Antibody recognition of a P-II family nitrogen regulator

The target was a P-II family nitrogen regulator from a gammaproteobacterium, a member of a family of small signalling proteins that help coordinate nitrogen metabolism. Its binding site combined a helix, a strand and neighbouring loops. The binder was an antibody Fv, numbered here sequentially along each chain. Every complex was modelled, so the structures and binding outcomes were predictions, not measurements.

Target sequence: MADKENIMVFCKITAIIRPEKLEAVEDVLKQKKVRGMTVSKVKGFGEYANFYTSDWLCTHVRVEVFAEAERGEEYAAAIMQAAYTGVEGDGIVAVSPVQSVYHVRLQKKCDRQPC

Starting heavy and light chains: VH: QVQLQESGPGLVKPSETLSLTCTVSGGSISSGLNLWGWIRQPPGKGLEWIGSILLEIMTIYNPSLKSRVTISVDTSKNQFSLKMNSMTAADTAVYYCARDRDEDSDEINLFESHYFQYWGQGTLVTVSS VL: QSALTQPPSVSGAPGQRVAISCTGSSAFIDADFYVHWYQQLPRTAPKLLIYGNSNRPSGVPDRFSGSQSGTSASLVITGLQPEDEADYFCQSRDSSERKEVFGTGTKVTVL

Folding the sequences together gives this model.
């Protein structure tokens, strides 16, 4: 039990949310001093978005944040609350364990805080 | 290679609305996740960022101009546009459209300052009666 | 109200080295202080010279280089040539206002 927790130093938060909620999510993560927030465009996925039409009716964004493992649930909850509308298609937020993170520019392994 | 060209009136009366269009060629406005921006420069002065649009996701405006500026996109014409209400003599400037980064991208880091790789030639807009 | 301060002018003879500073307040720090540099020849649009402190776009000569330390950044031109006579602007983001800001500008004169 304790050894497994010591192995998981980092996590990744992945959110698929409505584009119009991106600014609110950015604001809350900025207030929490998150250092990096990567955004990409995604199309159609299950009941969270429609992926069967060629016109891409349900465009969402994917937000990715690397963080300390102990902050993962806090950041996920903040994103969930900021992106909420109550209507089908609001999206999902996932927390994944990350075994290690490396600085490409510094050519070294990240120690306790992600890059 | 991506090229940008501004078009619109060179003269606008005080209190009226400026409407400019940027036509993109040598690439598609919708092929990547890129920022398309408007920047202005009063004659003999420095550059002022007006705003940028991230297609289908969000528009980011200079807070000092936000109340009177709208940026929009027409993907079928491969164009994006600037509207600025309530023009005054202080708005006389060369207006540039621009695109970020050299290559198309499917990702963007919103916490980093964005830079402009491609610029239009600029169009002078004069505000006078 | 944030500003990126540059010297109004610098000068050098052909072949010499000139440096242009760009100094901002702490409002320009996100994760890191990232500064971009533009050259503007008379009556032309700005041209990107340096992005992300030190990266040169394709087609920019290696005599142009950039660096950053703290809230200050520098553009260095070595082997100064007559065609380098232009205005130079830095750019960075005011993170507190979510606003891209250009520096006050520096006129480079080739003697």

In the starting model, heavy CDR-H3 ran along the target strand. Heavy Ile108 and Leu110 made backbone hydrogen bonds with target Val39 and Met37, while heavy Phe111 lay between the helix and the adjoining loop. Heavy Ile57 and Met58, in CDR-H2, rested on target Leu22, and light Arg93 and Arg98 formed salt bridges with the acidic helix. This design was the first lead, and each step was made on the current lead and compared with it.

The first step, heavy L110G, decreased predicted affinity. Leu110 had packed against target Leu22, Glu26 and Val39 alongside its backbone bond to Met37, whereas the glycine variant could not be placed reliably. Losing the side chain probably removed nonpolar packing and loosened the loop.

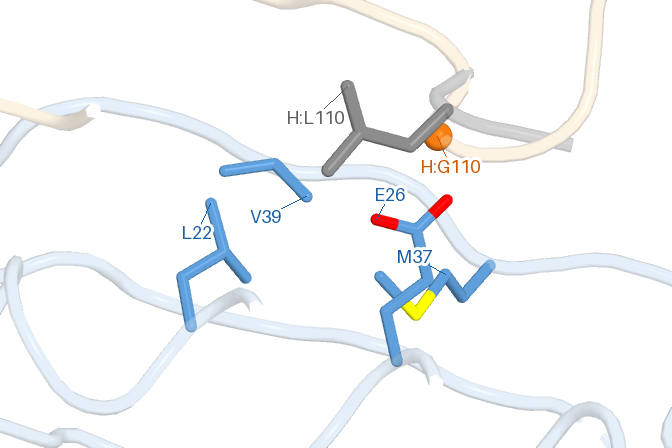
Heavy L110G is shown with target Leu22, Glu26, Met37 and Val39, with the old side chain gray, the new one orange and target residues blue. These views use one predicted model apiece and draw its polar contacts as dashes; a bond that most other predictions lack is treated as absent in the text.

Light D30T left the ranking about the same. Neither aspartate nor threonine made a lasting target contact from this CDR-L1 position, which may explain the tolerance, although heavy Phe111 lost its contact with target Arg35.

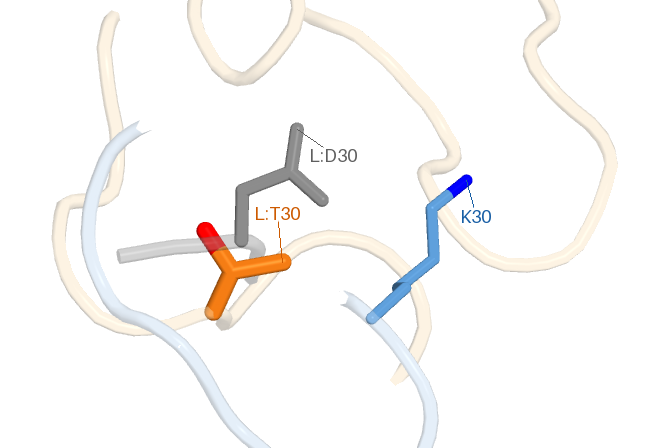
Light D30T is shown with target Lys30.

With light R98Y, predicted affinity increased, and the variant became the current lead. Arg98, in CDR-L3, had formed salt bridges with target Glu23, Glu26 and Asp27; tyrosine instead packed against Lys30. Heavy Met58 also gained contact with target Glu26, and heavy Asn109 and Leu110 engaged Met37, while heavy Ile57 left target Val61. Exposed salt bridges compete with water, and a ring against the lysine's hydrocarbon stem may have seated the antibody better.

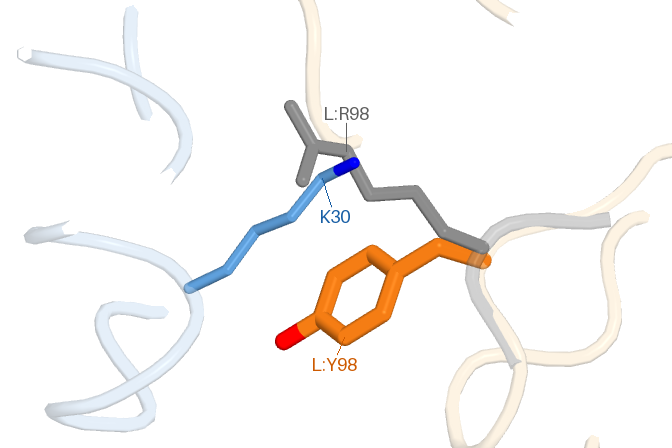
Light R98Y is shown with target Lys30, the old binder laid onto the new pose.

Heavy I108A ranked far worse. Ile108 had bonded to target Val39 through its backbone, as alanine also could in principle, yet no dependable complex emerged. The contacts did not explain this, though a beta-branched side chain may have helped keep CDR-H3 extended.

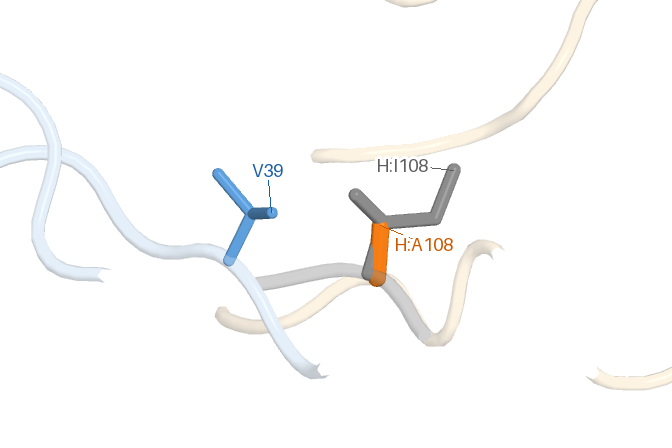
Heavy I108A is shown with target Val39.

Together, heavy F111W and light N53D made the antibody far less likely to bind, by the model. Phe111 had contacted target Glu26, Leu29, Lys30 and the stretch from Val34 to Met37, while light Asn53, in CDR-L2, only grazed Arg105. The variant's position on the target was uncertain. Tryptophan may have been too bulky, but the two swaps were not separated.

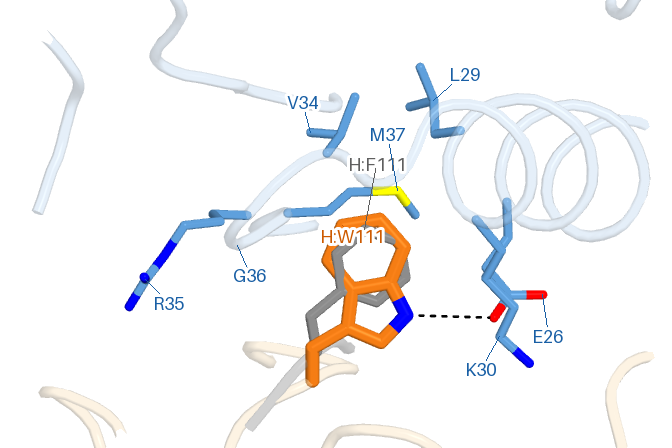
Heavy F111W is shown with target Glu26, Leu29, Lys30 and Val34 through Met37.

Predicted affinity decreased with heavy I57K and heavy D106S. Ile57 had by now been resting against target Glu20, and lysine turned that contact into a salt bridge. Heavy position 106, in CDR-H3, merely brushed target Val39, Ser40 and Lys41 with either side chain. Light Asp32 lost a salt bridge to target Arg105, so one ion pair was gained and another lost, with neither swap clearly responsible for the decline.

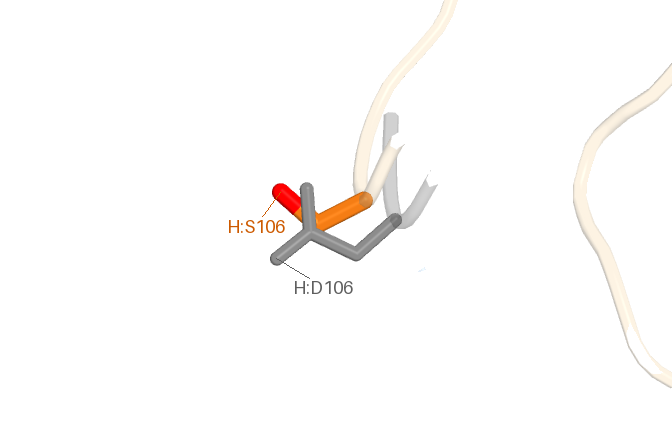
Heavy D106S is shown, with no target residue near enough to be drawn.

The pairing of heavy E107Q with light Y98K also ranked worse. Gln107 kept the glutamate's contact with target Ser40 and added Thr38. Light Lys98 exchanged packing on target Lys30 for salt bridges with Glu26 and Asp27. Heavy Glu56 gained a salt bridge with target Lys41 and heavy Ile57 regained Val61, but the heavy-chain contacts that had arrived with tyrosine disappeared. This suggested that tyrosine suited light position 98 better than a cation, without excluding an effect of glutamine.

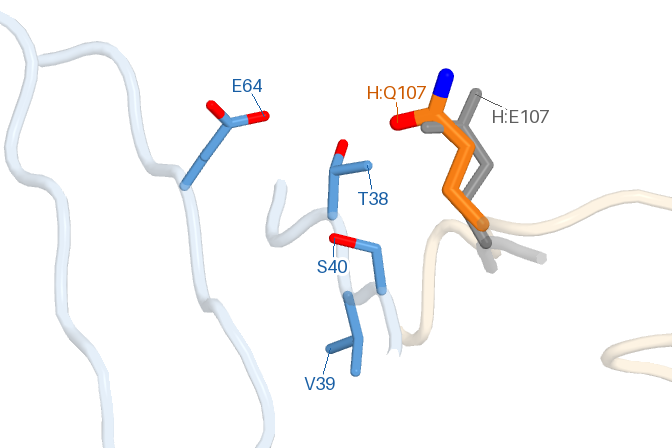
Heavy E107Q is shown with target Thr38, Val39, Ser40 and Glu64.

Heavy I60V with heavy F111N brought a large decrease in predicted affinity and left the binding arrangement unresolved. Ile60, in CDR-H2, had only skimmed target Glu26, whereas Phe111 had filled the space between helix and loop. Replacing its ring with a small polar amide was the likelier cause, though this step could not isolate it.

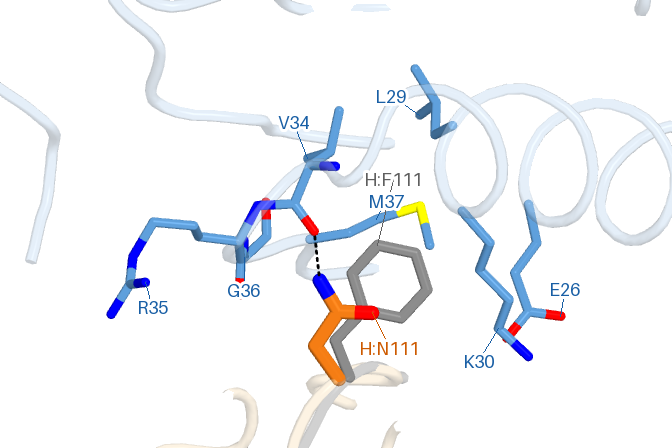
Heavy F111N is shown with target Glu26, Leu29, Lys30 and Val34 through Met37.

The ranking was essentially unchanged by heavy S30D and heavy I57V. In CDR-H1, Asp30 made a hydrogen bond involving backbone with target Lys41, which serine had scarcely reached. Val57 packed against target Pro19 in place of Glu20. Heavy Leu55 gained contact with target Lys41 and heavy Leu110 lost Leu22, so gains and losses may have cancelled. The lead was kept.

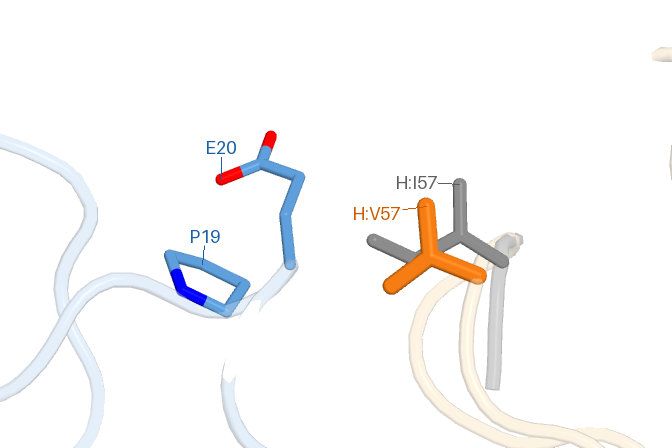
Heavy I57V is shown with target Pro19 and Glu20.

Heavy F111R, made alone, ranked far worse. Arginine hydrogen-bonded to the backbone of target Val34 and touched Met37, but lost the rest of the ring's broad packing. Heavy Asn109 and Leu110 lost contacts with target Met37, and the salt bridge from light Asp32 to target Arg105 broke. A flexible, charged side chain apparently could not replace a flat nonpolar one here.

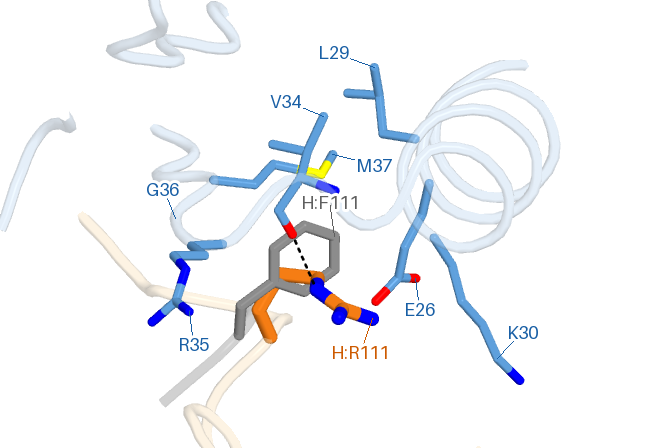
Heavy F111R is shown with target Glu26, Leu29, Lys30 and Val34 through Met37.

Heavy I57L made binding more likely, by the model, and was carried forward. Where isoleucine had met target Glu20, leucine reached Pro19, Leu22 and Val61. Heavy Leu110 lost contact with target Leu22, and light Asp32 lost its bridge to Arg105. Since the two isomers differ only in branching, the gain probably reflected a better fit to this nonpolar patch.

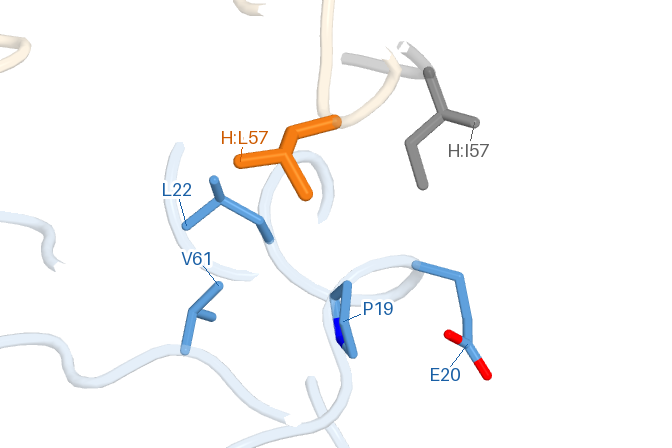
Heavy I57L is shown with target Pro19, Glu20, Leu22 and Val61.

Heavy M58L and heavy N109D together increased predicted affinity, and both entered the current lead. Leu58 retained methionine's packing on target Leu22 and Glu23 but not Glu26, and Asp109 preserved the hydrogen bond to the Met37 backbone. Heavy Leu57 lost target Val61. The new contacts lay in CDR-L1: light Asp30 formed a salt bridge and a backbone hydrogen bond with target Arg105, and light Ala31 a backbone hydrogen bond with His103. A small repositioning may have engaged this loop, but neither swap could be credited alone.

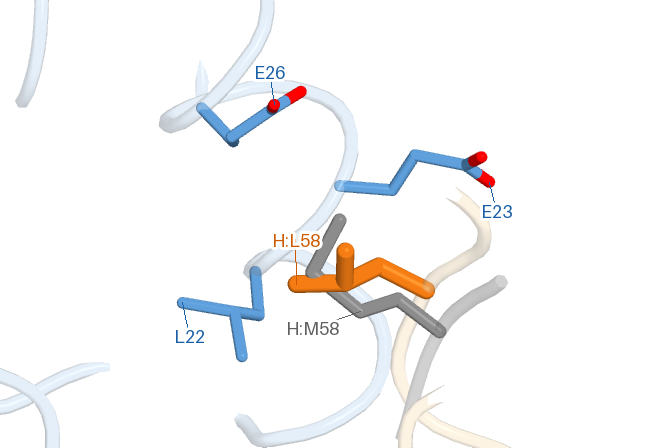
Heavy M58L is shown with target Leu22, Glu23 and Glu26.

Light A31W ranked worse. Tryptophan packed against target Arg35 in place of alanine's backbone bond to His103. Light Asp30 lost both links to target Arg105, and light Asp32 lost a salt bridge to Arg35. The bulky ring seemed to displace a polar network worth more than its own contact.

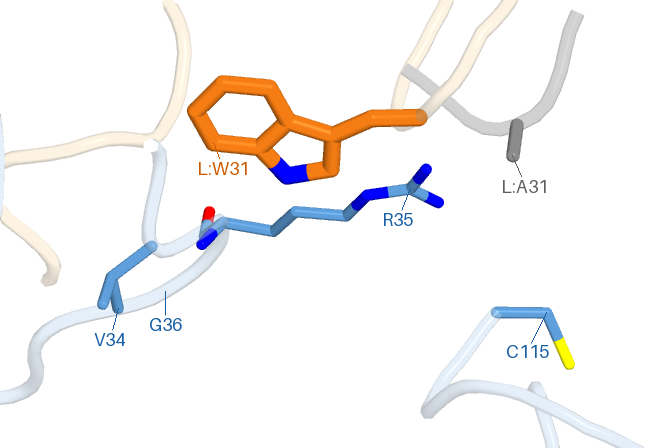
Light A31W is shown with target Val34, Arg35, Gly36 and Cys115, the old binder laid onto the new pose.

Predicted affinity decreased sharply with heavy F111P. Of the ring's contacts, proline retained only target Gly36. Heavy Asp109 lost its bond to target Met37, light Asp30 its bridge to Arg105, and heavy Leu58 its packing on Leu22, despite small CDR-H2 gains at target Val61 and Glu26. Proline probably left the hollow unfilled and constrained the backbone.

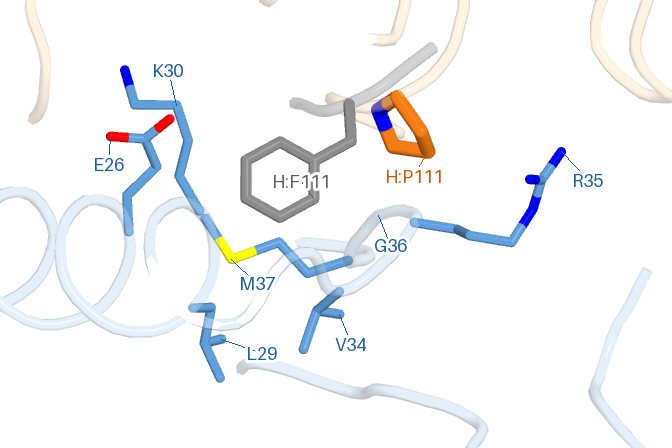
Heavy F111P is shown with target Glu26, Leu29, Lys30 and Val34 through Met37.

Heavy I60L and heavy D106E ranked about level with the current lead and were not kept. Before and after, position 60 hardly met target Glu26, and position 106 stayed at the fringe of Val39, Ser40 and Lys41. These conservative swaps apparently had little to disturb.

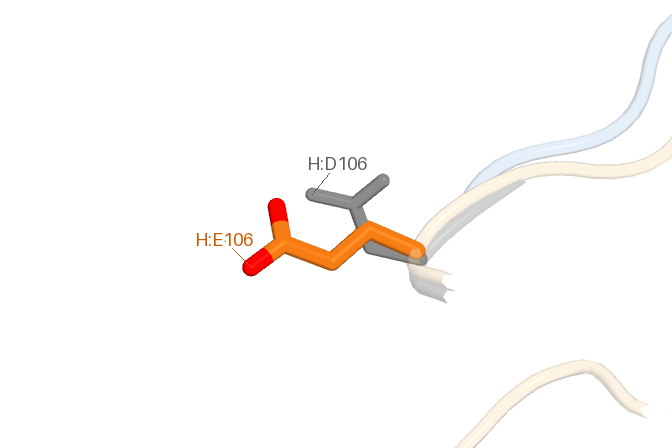
Heavy D106E is shown, with no target residue in drawing range.

Light I29V left the antibody less likely to bind, by the model. Isoleucine had only brushed target Arg35, and valine made no persistent contact. However, light Asp30 lost its links to target Arg105 and light Asp32 its bridge to Arg35, suggesting that Ile29 helped position CDR-L1.

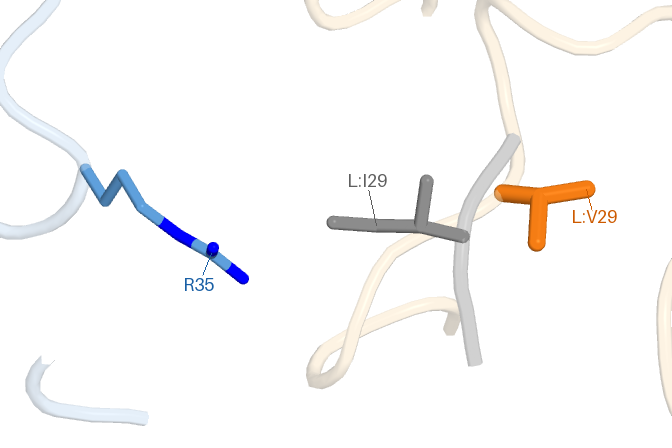
Light I29V is shown with target Arg35.

The best design carried light R98Y and heavy I57L, M58L and N109D. It ranked far better than the start, with a confidently predicted interface.

Final heavy and light chains: VH: QVQLQESGPGLVKPSETLSLTCTVSGGSISSGLNLWGWIRQPPGKGLEWIGSILLELLTIYNPSLKSRVTISVDTSKNQFSLKMNSMTAADTAVYYCARDRDEDSDEIDLFESHYFQYWGQGTLVTVSS VL: QSALTQPPSVSGAPGQRVAISCTGSSAFIDADFYVHWYQQLPRTAPKLLIYGNSNRPSGVPDRFSGSQSGTSASLVITGLQPEDEADYFCQSRDSSEYKEVFGTGTKVTVL

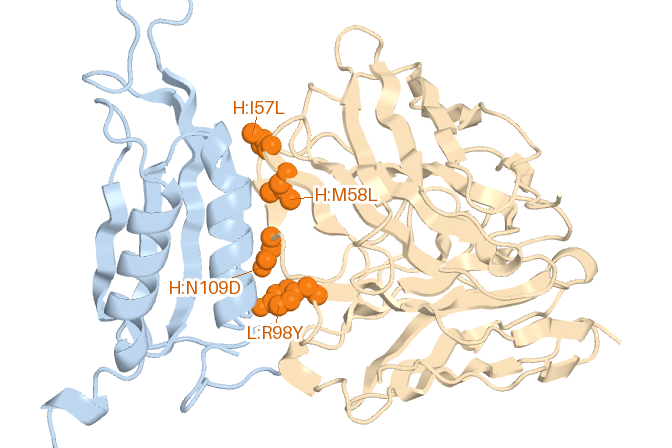
The whole final complex is shown with the target pale blue, the binder pale orange and side chains differing from the start as orange spheres.

The predictions favored an interface centred on CDR-H3: heavy Ile108 and Leu110 paired with the backbone of target Val39 and Met37, and heavy Phe111 between helix and loop. Around this core, they favored leucine at heavy 57 against target Pro19 and Leu22, and tyrosine at light 98 against target Lys30. Heavy Leu58 and Asp109 were favored as a pair. In the resulting pose, light Asp30 and Asp32 met target Arg105 and Arg35, with Ile29 and a small Ala31 apparently supporting them. The predictions argued against trimming heavy 108 or 110, replacing Phe111, crowding CDR-L1, or trading packing for exposed salt bridges to the acidic helix.